The target is an OmpH family outer membrane protein from the Bacteroidota/Chlorobiota group. Its binding site is a long helical surface on which hydrophobic side chains lie among charged residues and glutamines.

Target sequence: MIKKIHLMVLVLLITAGSAYSQQHKVGYINPQAVLEALPEREVIERRISQLIQEKEQEYEVEIREFQEELVAFREASERMSQENRTREENRLRQKDQNLTQRLNVLQREIQQRQNELMQPLMIEIEEAIASVAKEQGLDYVLNQETGNAQPIIVFSSAMAKSNLDITQKVINKLTQ

Starting design, a 67-residue minibinder: SKIFELEAEIFKLRTKIKRLKVELHTVPDDDDDEIEEIAEELEAALAELKEARYELREEKAKRAASQ

This is the structural model for those sequences.
């Protein structure tokens, strides 16, 4: 009786383990290819180009104003007292330093705006990936490549490419 | 993205070069040390710009090939 109970418990444990042992399905995607296929990318690129042009014009005005002050100082410096010359030199040096820092600020603003414009699109892509992954019963979706187009996935079978690569399905979902 | 980083870097280099050219024209002709310092910085910025433009072209070519 006890031996039959232990055998029945062992069989139940083996059967239960087999019923819960499922393979996880892993899909993969090329997010760069998705991004390149979306018309929103062209719109974002045009807005970034306009922003860069605006920032270039902004800084050019500041450079031109500083150049005018430098020329005026050079023309007047021989007629200035030593005290006034030193004061004006210090003021112009400070303005020069501020223009250098201004350039770094403008570069950072461009990078921040690039990220801000791209973020809603990246969220939309992530949501589409999640939606397609649910429809396909995938547990994970891996990036196929690094940002430099270097493969992360070295090999996939033809069946895996056909069934587990969701790149085109995500593109289709986002463009309909 | 790498393209965005390069675009912002090229902006910075182009505007830095413009400013260095202004400074070079404003420095007194007899201040050899300041002229040399600005010229060296300008030469370095021009070399960096050339490299960044090359990298941007390469990155755009990779993007086109991935389609």
């Amino acid at each position: 009786m006890i031996k039959k109970i232990h055998l029945m418990v062992l069989v139940l444990l083996i059967t239960a383990g087999s019923a819960y042992s499922q393979q996880h399905k892993v899909g993969y995607i090329n997010p760069q290819a998705v991004l390149e296929a979306l018309p929103e990318r062209e719109v974002i690129e045009r807005r970034i180009s306009q922003l860069i042009q605006e920032k270039e014009q902004e800084y050019e005005v500041e450079i031109r104003e500083f150049q005018e002050e430098l020329v005026a100082f050079r023309e007047a410096s021989e007629r200035m007292s030593q005290e006034n010359r030193t004061r004006e030199e210090n003021r112009l040096r400070q303005k020069d330093q501020n223009l250098t820092q201004r350039l770094n600020v403008l570069q950072r603003e461009i990078q921040q705006r690039q990220n801000e414009l791209m973020q809603p699109l990246m969220i939309e892509i992530e949501e589409a990936i999640a939606s397609v992954a649910k429809e396909q019963g995938l547990d994970y979706v891996l990036n196929q490549e690094t940002g430099n187009a270097q493969p992360i996935i070295v090999f996939s079978s033809a069946m895996a490419k056909s069934n587990l690569d969701i790149t085109q399905k995500v593109i289709n979902k986002l463009t309909q | 993205s790498k393209i965005f980083e390069l675009e912002a870097e090229i902006f910075k280099l182009r505007t830095k070069i413009k400013r260095l050219k202004v400074e070079l024209h404003t420095v007194p002709d007899d201040d050899d040390d300041e002229i040399e310092e600005i010229a060296e910085e300008l030469e370095a910025a021009l070399a960096e710009l050339k490299e960044a433009r090359y990298e941007l072209r390469e990155e755009k070519a990779k993007r086109a090939a991935s389609q």

All structures and binding effects here are computed rather than measured, and may be mistaken.

The binder meets the site mainly through its first helix. Binder Phe4 rests on target Ile48, Gln114 and Met118, and binder Phe11 lies among target residues that include Ile52, Leu103, Leu106 and Ile110. Farther along, binder Val22 and Thr26 reach target Ile63 and Leu70, respectively. Each variant is made from, and compared with, the best design so far, called the template.

## Glu23Ile

The Glu23Ile variant is predicted to bind more tightly than the starting design. Binder Glu23, on the first helix, places a negative charge close to target Asp96, whereas isoleucine is neutral and only grazes that residue. Relief of charge repulsion is the likely benefit, and it comes even though binder Phe11 and Lys12 lose contact with target Leu103. The variant becomes the template.

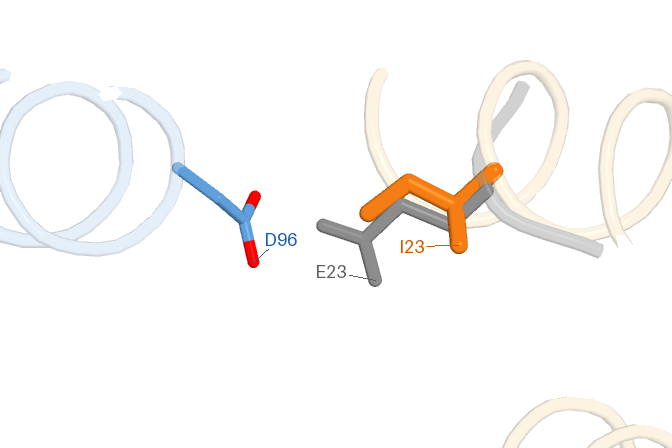
Glu23Ile beside target Asp96, with the old side chain in gray, the new one in orange and the target residue in blue. These views use one predicted model apiece and draw its polar contacts as dashes; the discussion ignores those that don't recur across predictions.

## Ala8Pro and Arg63Lys

Once Ala8Pro and Arg63Lys are made, the predicted interaction with the target is undermined. Binder Ala8 touches target Gln111, and proline adds target Ile110 and Gln114. On the binder's second helix, Lys63 forms a salt bridge to target Glu45 in place of the arginine's bridge to target Glu36. Proline lacks a backbone amide hydrogen and may disturb the first helix, but neither mutation can be blamed separately. Both are discarded.

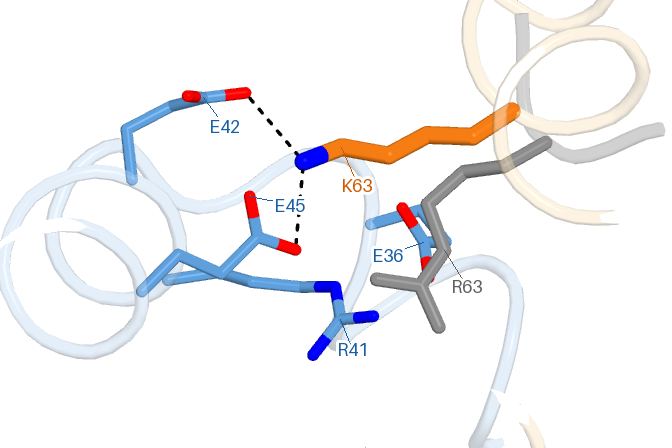
Arg63Lys near target Glu36, Arg41, Glu42 and Glu45, with the old binder superimposed on the new pose.

## Phe4Met and Glu7Met

The variant carrying Phe4Met and Glu7Met, modelled in complex with the target, appears to be a stronger binder. Near the start of the first helix, binder Met4 keeps the phenylalanine's contacts with target Gln114 and Met118 but exchanges target Ile48 for Ile44 and Glu45. Binder Glu7 hardly engages the site, whereas Met7 lies against target Ile48, Ser49 and Ile52. A flexible nonpolar chain plausibly suits these isoleucines better than a carboxylate, although the credit belongs to the pair. Both mutations are carried forward.

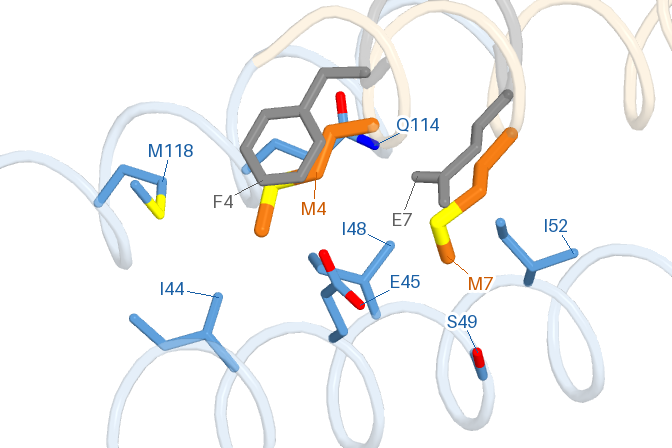
Phe4Met and Glu7Met with target Ile44, Glu45, Ile48, Ser49, Ile52, Gln114 and Met118.

## Ala8Lys

Ala8Lys gives a better binder in the prediction. The template's short Ala8 only skims the target, while lysine lies along target Ile110 and hydrogen bonds to target Gln111 and Gln114. Its hydrocarbon stem and polar tip appear to match this mixed surface. The gain comes despite some lost contacts at binder Met4 and Met7, and Lys8 joins the template.

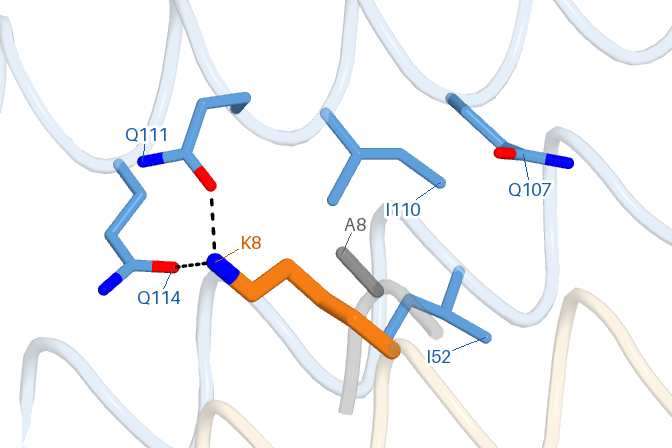
Ala8Lys with target Ile52, Gln107, Ile110, Gln111 and Gln114.

## Lys8Phe

The computed effect of Lys8Phe on binding is a large impairment. The ring sits against target Ile110, Gln111 and Gln114, but cannot make the lysine's hydrogen bonds to the glutamines. Binder Met7 gains packing, while binder Phe11 loses contact with target Lys55. The result suggests that bulk is no substitute for a polar tip here, and the template keeps Lys8.

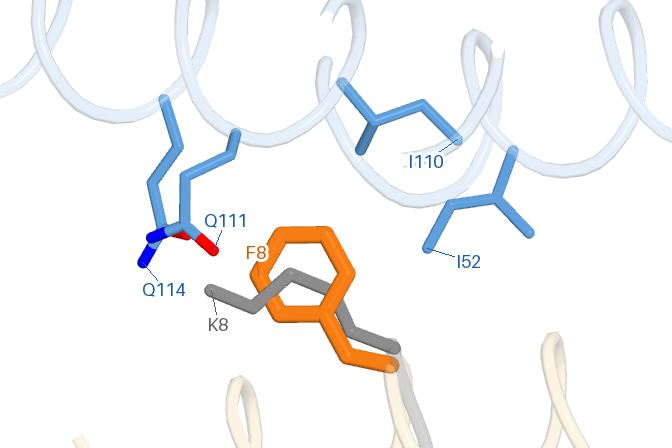
Lys8Phe with target Ile52, Ile110, Gln111 and Gln114.

## Thr15Met

Here Thr15Met is examined, and predicted binding is enhanced by it. Midway along the first helix, binder Thr15 touches target Tyr59 and Leu103. Methionine keeps both and extends to target Glu56, while binder Met4 and Met7 regain contact with target Ile48. The longer chain probably fills the space better, and methionine is generally more compatible with a helix than the β-branched threonine. The mutation is retained.

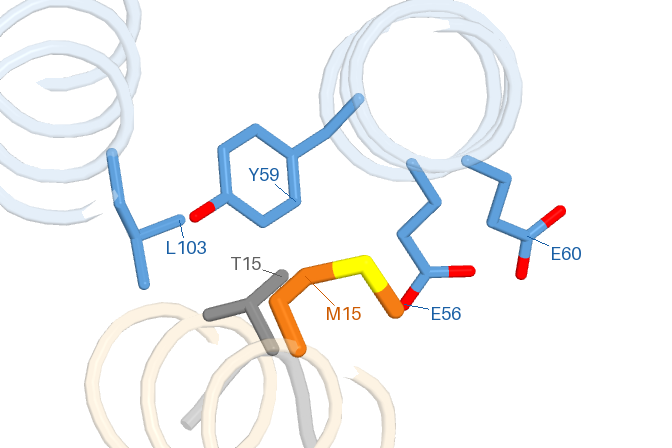
Thr15Met with target Glu56, Tyr59, Glu60 and Leu103.

## Thr26Ala

The Thr26Ala variant and the template are predicted to bind about equally well. At the far end of the first helix, both threonine and alanine rest on target Leu70. The threonine's hydroxyl and methyl groups therefore seem to add little. The template is unchanged.

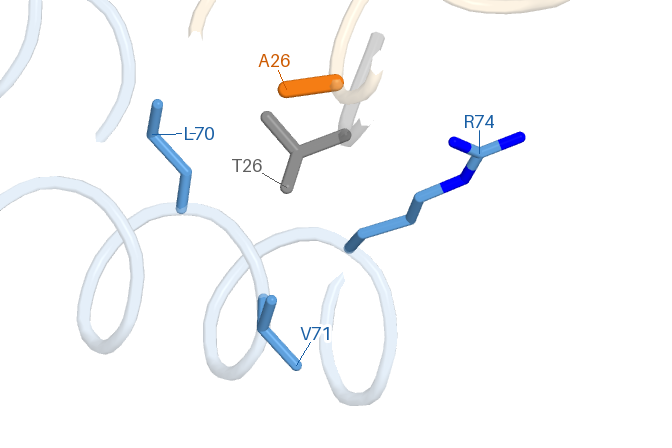
Thr26Ala with target Leu70, Val71 and Arg74.

## Phe11Tyr

Once Phe11Tyr is made, the modelled interaction is weakened. Binder Phe11 nestles among target Ile52, Lys55, Glu56, Leu103, Leu106 and Ile110. Tyrosine keeps most of these neighbours but trades target Leu106 for Gln107. Its hydroxyl may be costly to accommodate in a largely nonpolar pocket, where it gains no hydrogen bond to the target. The template keeps Phe11.

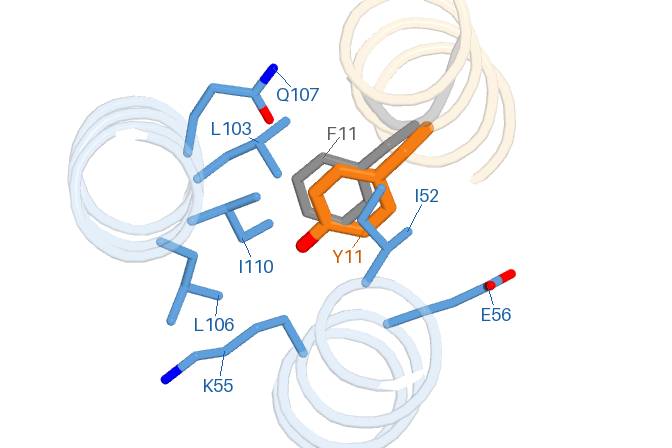
Phe11Tyr among target Ile52, Lys55, Glu56, Leu103, Leu106, Gln107 and Ile110.

## Phe11Ile

Modelled in complex with the target, the Phe11Ile variant appears to be a far weaker binder. Of the ring's partners, isoleucine retains only target Ile52 and Glu56, giving up Lys55, Leu103, Leu106 and Ile110. Hydrophobicity alone seems insufficient, probably because the short, branched side chain cannot span the pocket. The mutation is dropped.

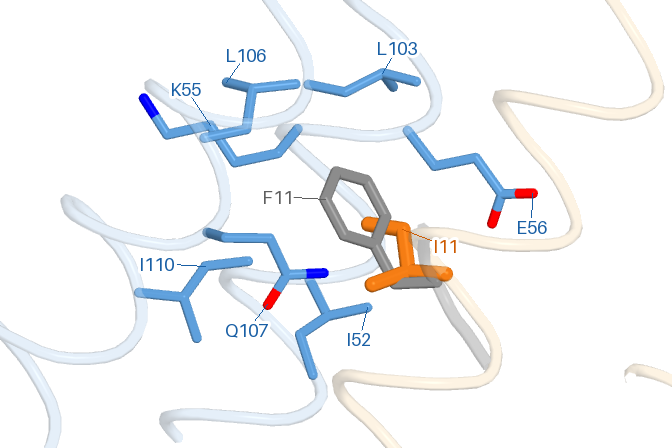
Phe11Ile among target Ile52, Lys55, Glu56, Leu103, Leu106, Gln107 and Ile110.

## Lys18Arg

Lys18Arg brings essentially no change in predicted binding. On the first helix, binder Lys18 lies against target Glu60 and forms a salt bridge with it. Arginine does the same and also touches target Ile63. Either positive side chain seems adequate, and Lys18 stays in the template.

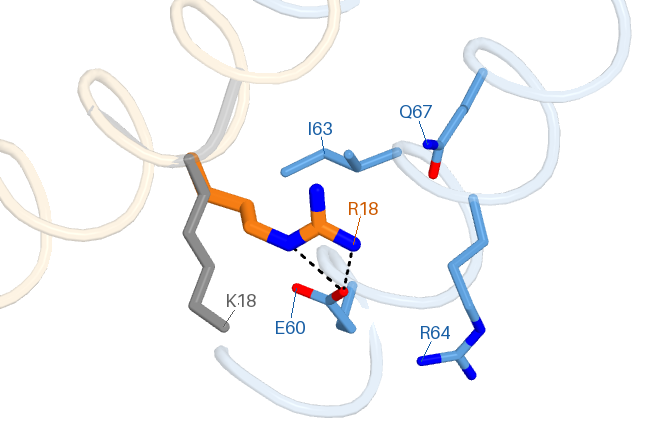
Lys18Arg with target Glu60, Ile63, Arg64 and Gln67.

## Thr26Tyr

On this target, Thr26Tyr is computed to be roughly neutral. Binder Thr26 touches only target Leu70, whereas tyrosine also covers target Gln67, Val71 and Arg74. The broader contact brings no evident benefit, perhaps because it lies at the edge of the interface. The template retains threonine.

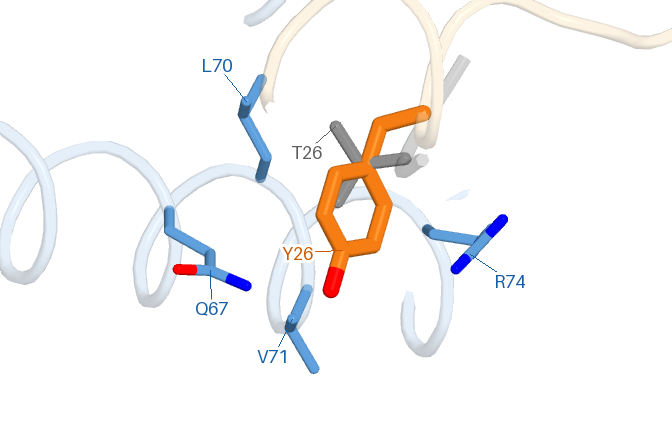
Thr26Tyr with target Gln67, Leu70, Val71 and Arg74.

## Arg19Pro

When Arg19Pro is examined, predicted binding is largely unaffected. Binder Arg19 forms a salt bridge with target Asp96 and touches target Leu99. Proline gives up both and meets target Ile63 instead. Losing a salt bridge and placing proline within a helix would ordinarily be costly, and the contacts do not readily explain the tolerance. The mutation is not adopted.

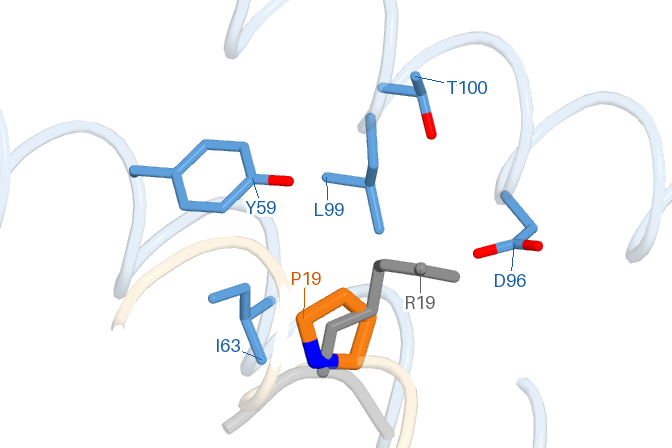
Arg19Pro with target Tyr59, Ile63, Asp96, Leu99 and Thr100.

## Asp29Asn

Compared with the template, the Asp29Asn variant is expected to bind about the same. Binder Asp29, in the loop between the helices, forms a salt bridge with target Arg74, while the neutral asparagine makes no lasting target contact. A new bridge from binder Glu34 to target Arg93 may compensate, or the original bridge may matter little. The template keeps Asp29.

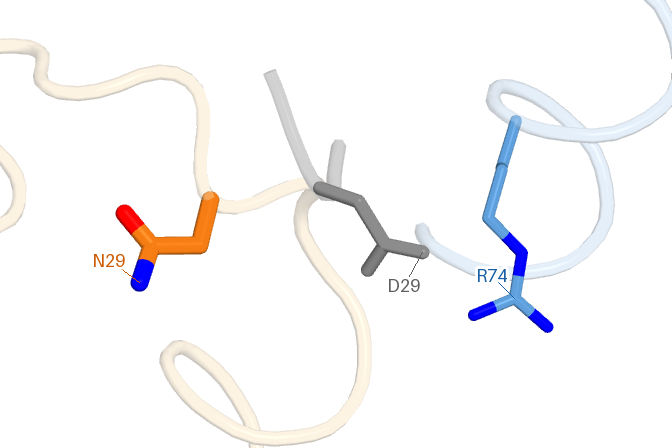
Asp29Asn beside target Arg74.

## Asp29Ser

Once Asp29Ser is made, the predicted interaction is preserved at about the template's level. Serine also gives up the bridge to target Arg74 and finds no stable partner on the target. Nearby, binder Thr26, Val27 and Pro28 gain contacts with target Val71, Leu70 and Arg74, respectively. Both mutations at this position suggest that the loop's salt bridge is dispensable. The template is unchanged.

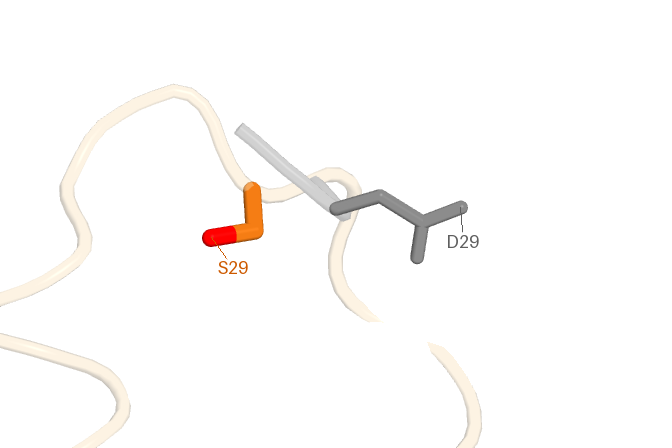
Asp29Ser, with the old binder superimposed on the new pose and no target residue near enough to draw.

## Phe11Leu

The Phe11Leu variant, modelled with the target, is seemingly a weaker binder. Like isoleucine, leucine touches only target Ile52 and Glu56, losing the ring's reach to target Lys55, Leu103, Leu106 and Ile110. Binder Met7 also loses its packing against the target. This again suggests that the pocket needs the breadth of a phenyl ring, and the template keeps Phe11.

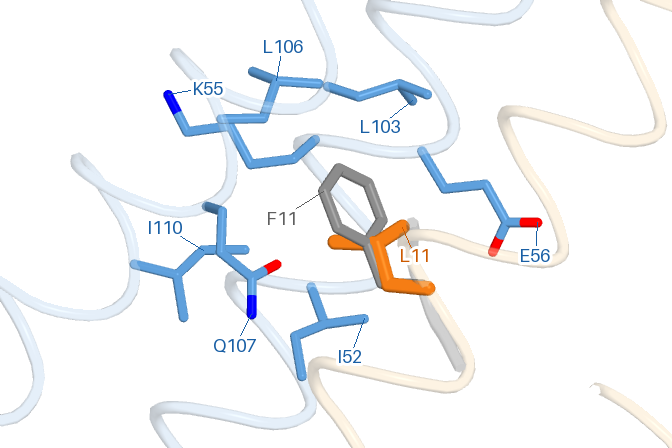
Phe11Leu among target Ile52, Lys55, Glu56, Leu103, Leu106, Gln107 and Ile110.

## Thr26Gly

Thr26Gly makes no appreciable difference to computed binding. Without a side chain, the binder residue loses its contact with target Leu70 and only brushes target Arg74. Together with the alanine and tyrosine variants, this implies that the position contributes little. Glycine is not carried forward.

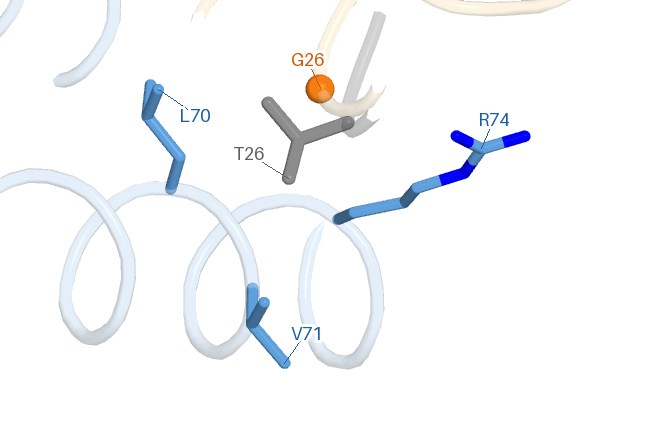
Thr26Gly with target Leu70, Val71 and Arg74.

## Met15Tyr

For Met15Tyr, the prediction is a probable impairment of binding. Tyrosine keeps the methionine's contacts with target Tyr59 and Leu103 and hydrogen bonds to the backbone of target Leu99, but no longer touches target Glu56. Binder Met7 also loses its hold on target Ile48, Ser49 and Ile52. The rigid ring may shift how the helix sits, at a cost that the new hydrogen bond does not repay. The template keeps Met15.

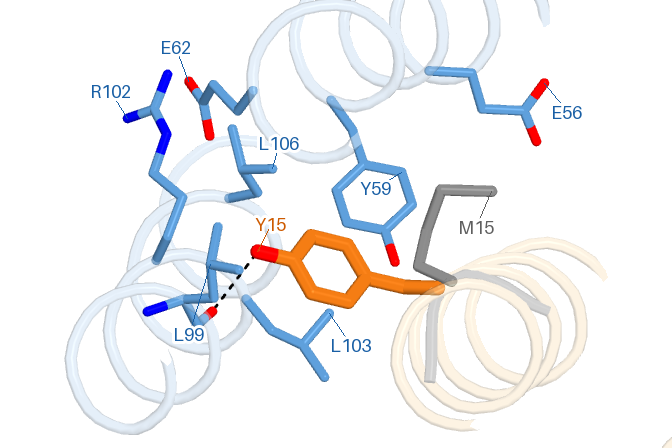
Met15Tyr with target Glu56, Tyr59, Glu62, Leu99, Arg102, Leu103 and Leu106.

## The resulting design

The best design overall is the Thr15Met variant, which also carries Phe4Met, Glu7Met, Ala8Lys and Glu23Ile. It is predicted to bind far better than the starting design, and its interface is modelled with confidence.

Final sequence: SKIMELMKEIFKLRMKIKRLKVILHTVPDDDDDEIEEIAEELEAALAELKEARYELREEKAKRAASQ

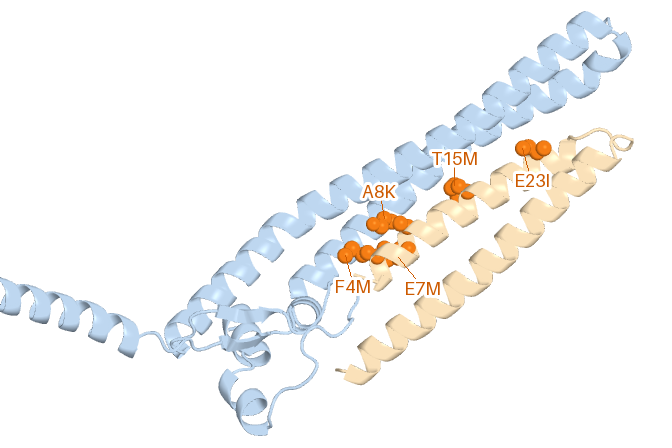
The whole final complex, with the target in pale blue, the binder in pale orange and the side chains that differ from the start as orange spheres.

## What the target favors

The predictions favor a helix that presents a nonpolar stripe centred on binder Phe11, whose ring spans the pocket between target Ile52 and target Leu103, Leu106 and Ile110. Flexible nonpolar side chains are favored on either side of it. These are methionine at binder position 15, against target Tyr59 and Leu103, and methionines at binder positions 4 and 7, tested only as a pair, over target Ile44, Ile48 and Ile52.

Beside this stripe, the favored side chains match the local polarity. Binder position 8 does best with lysine, which both lies along target Ile110 and donates hydrogen bonds to target Gln111 and Gln114. Binder position 23 does better with isoleucine, which meets target Phe66 in the final model, than with an acid near target Asp96.

The predictions disfavor smaller aliphatic residues or tyrosine at binder position 11, phenylalanine at 8, tyrosine at 15, and the combination of Ala8Pro with Arg63Lys. They are largely indifferent to the mutations tried at binder positions 18, 19, 26 and 29, where gaining or losing contacts leaves expected binding about the same.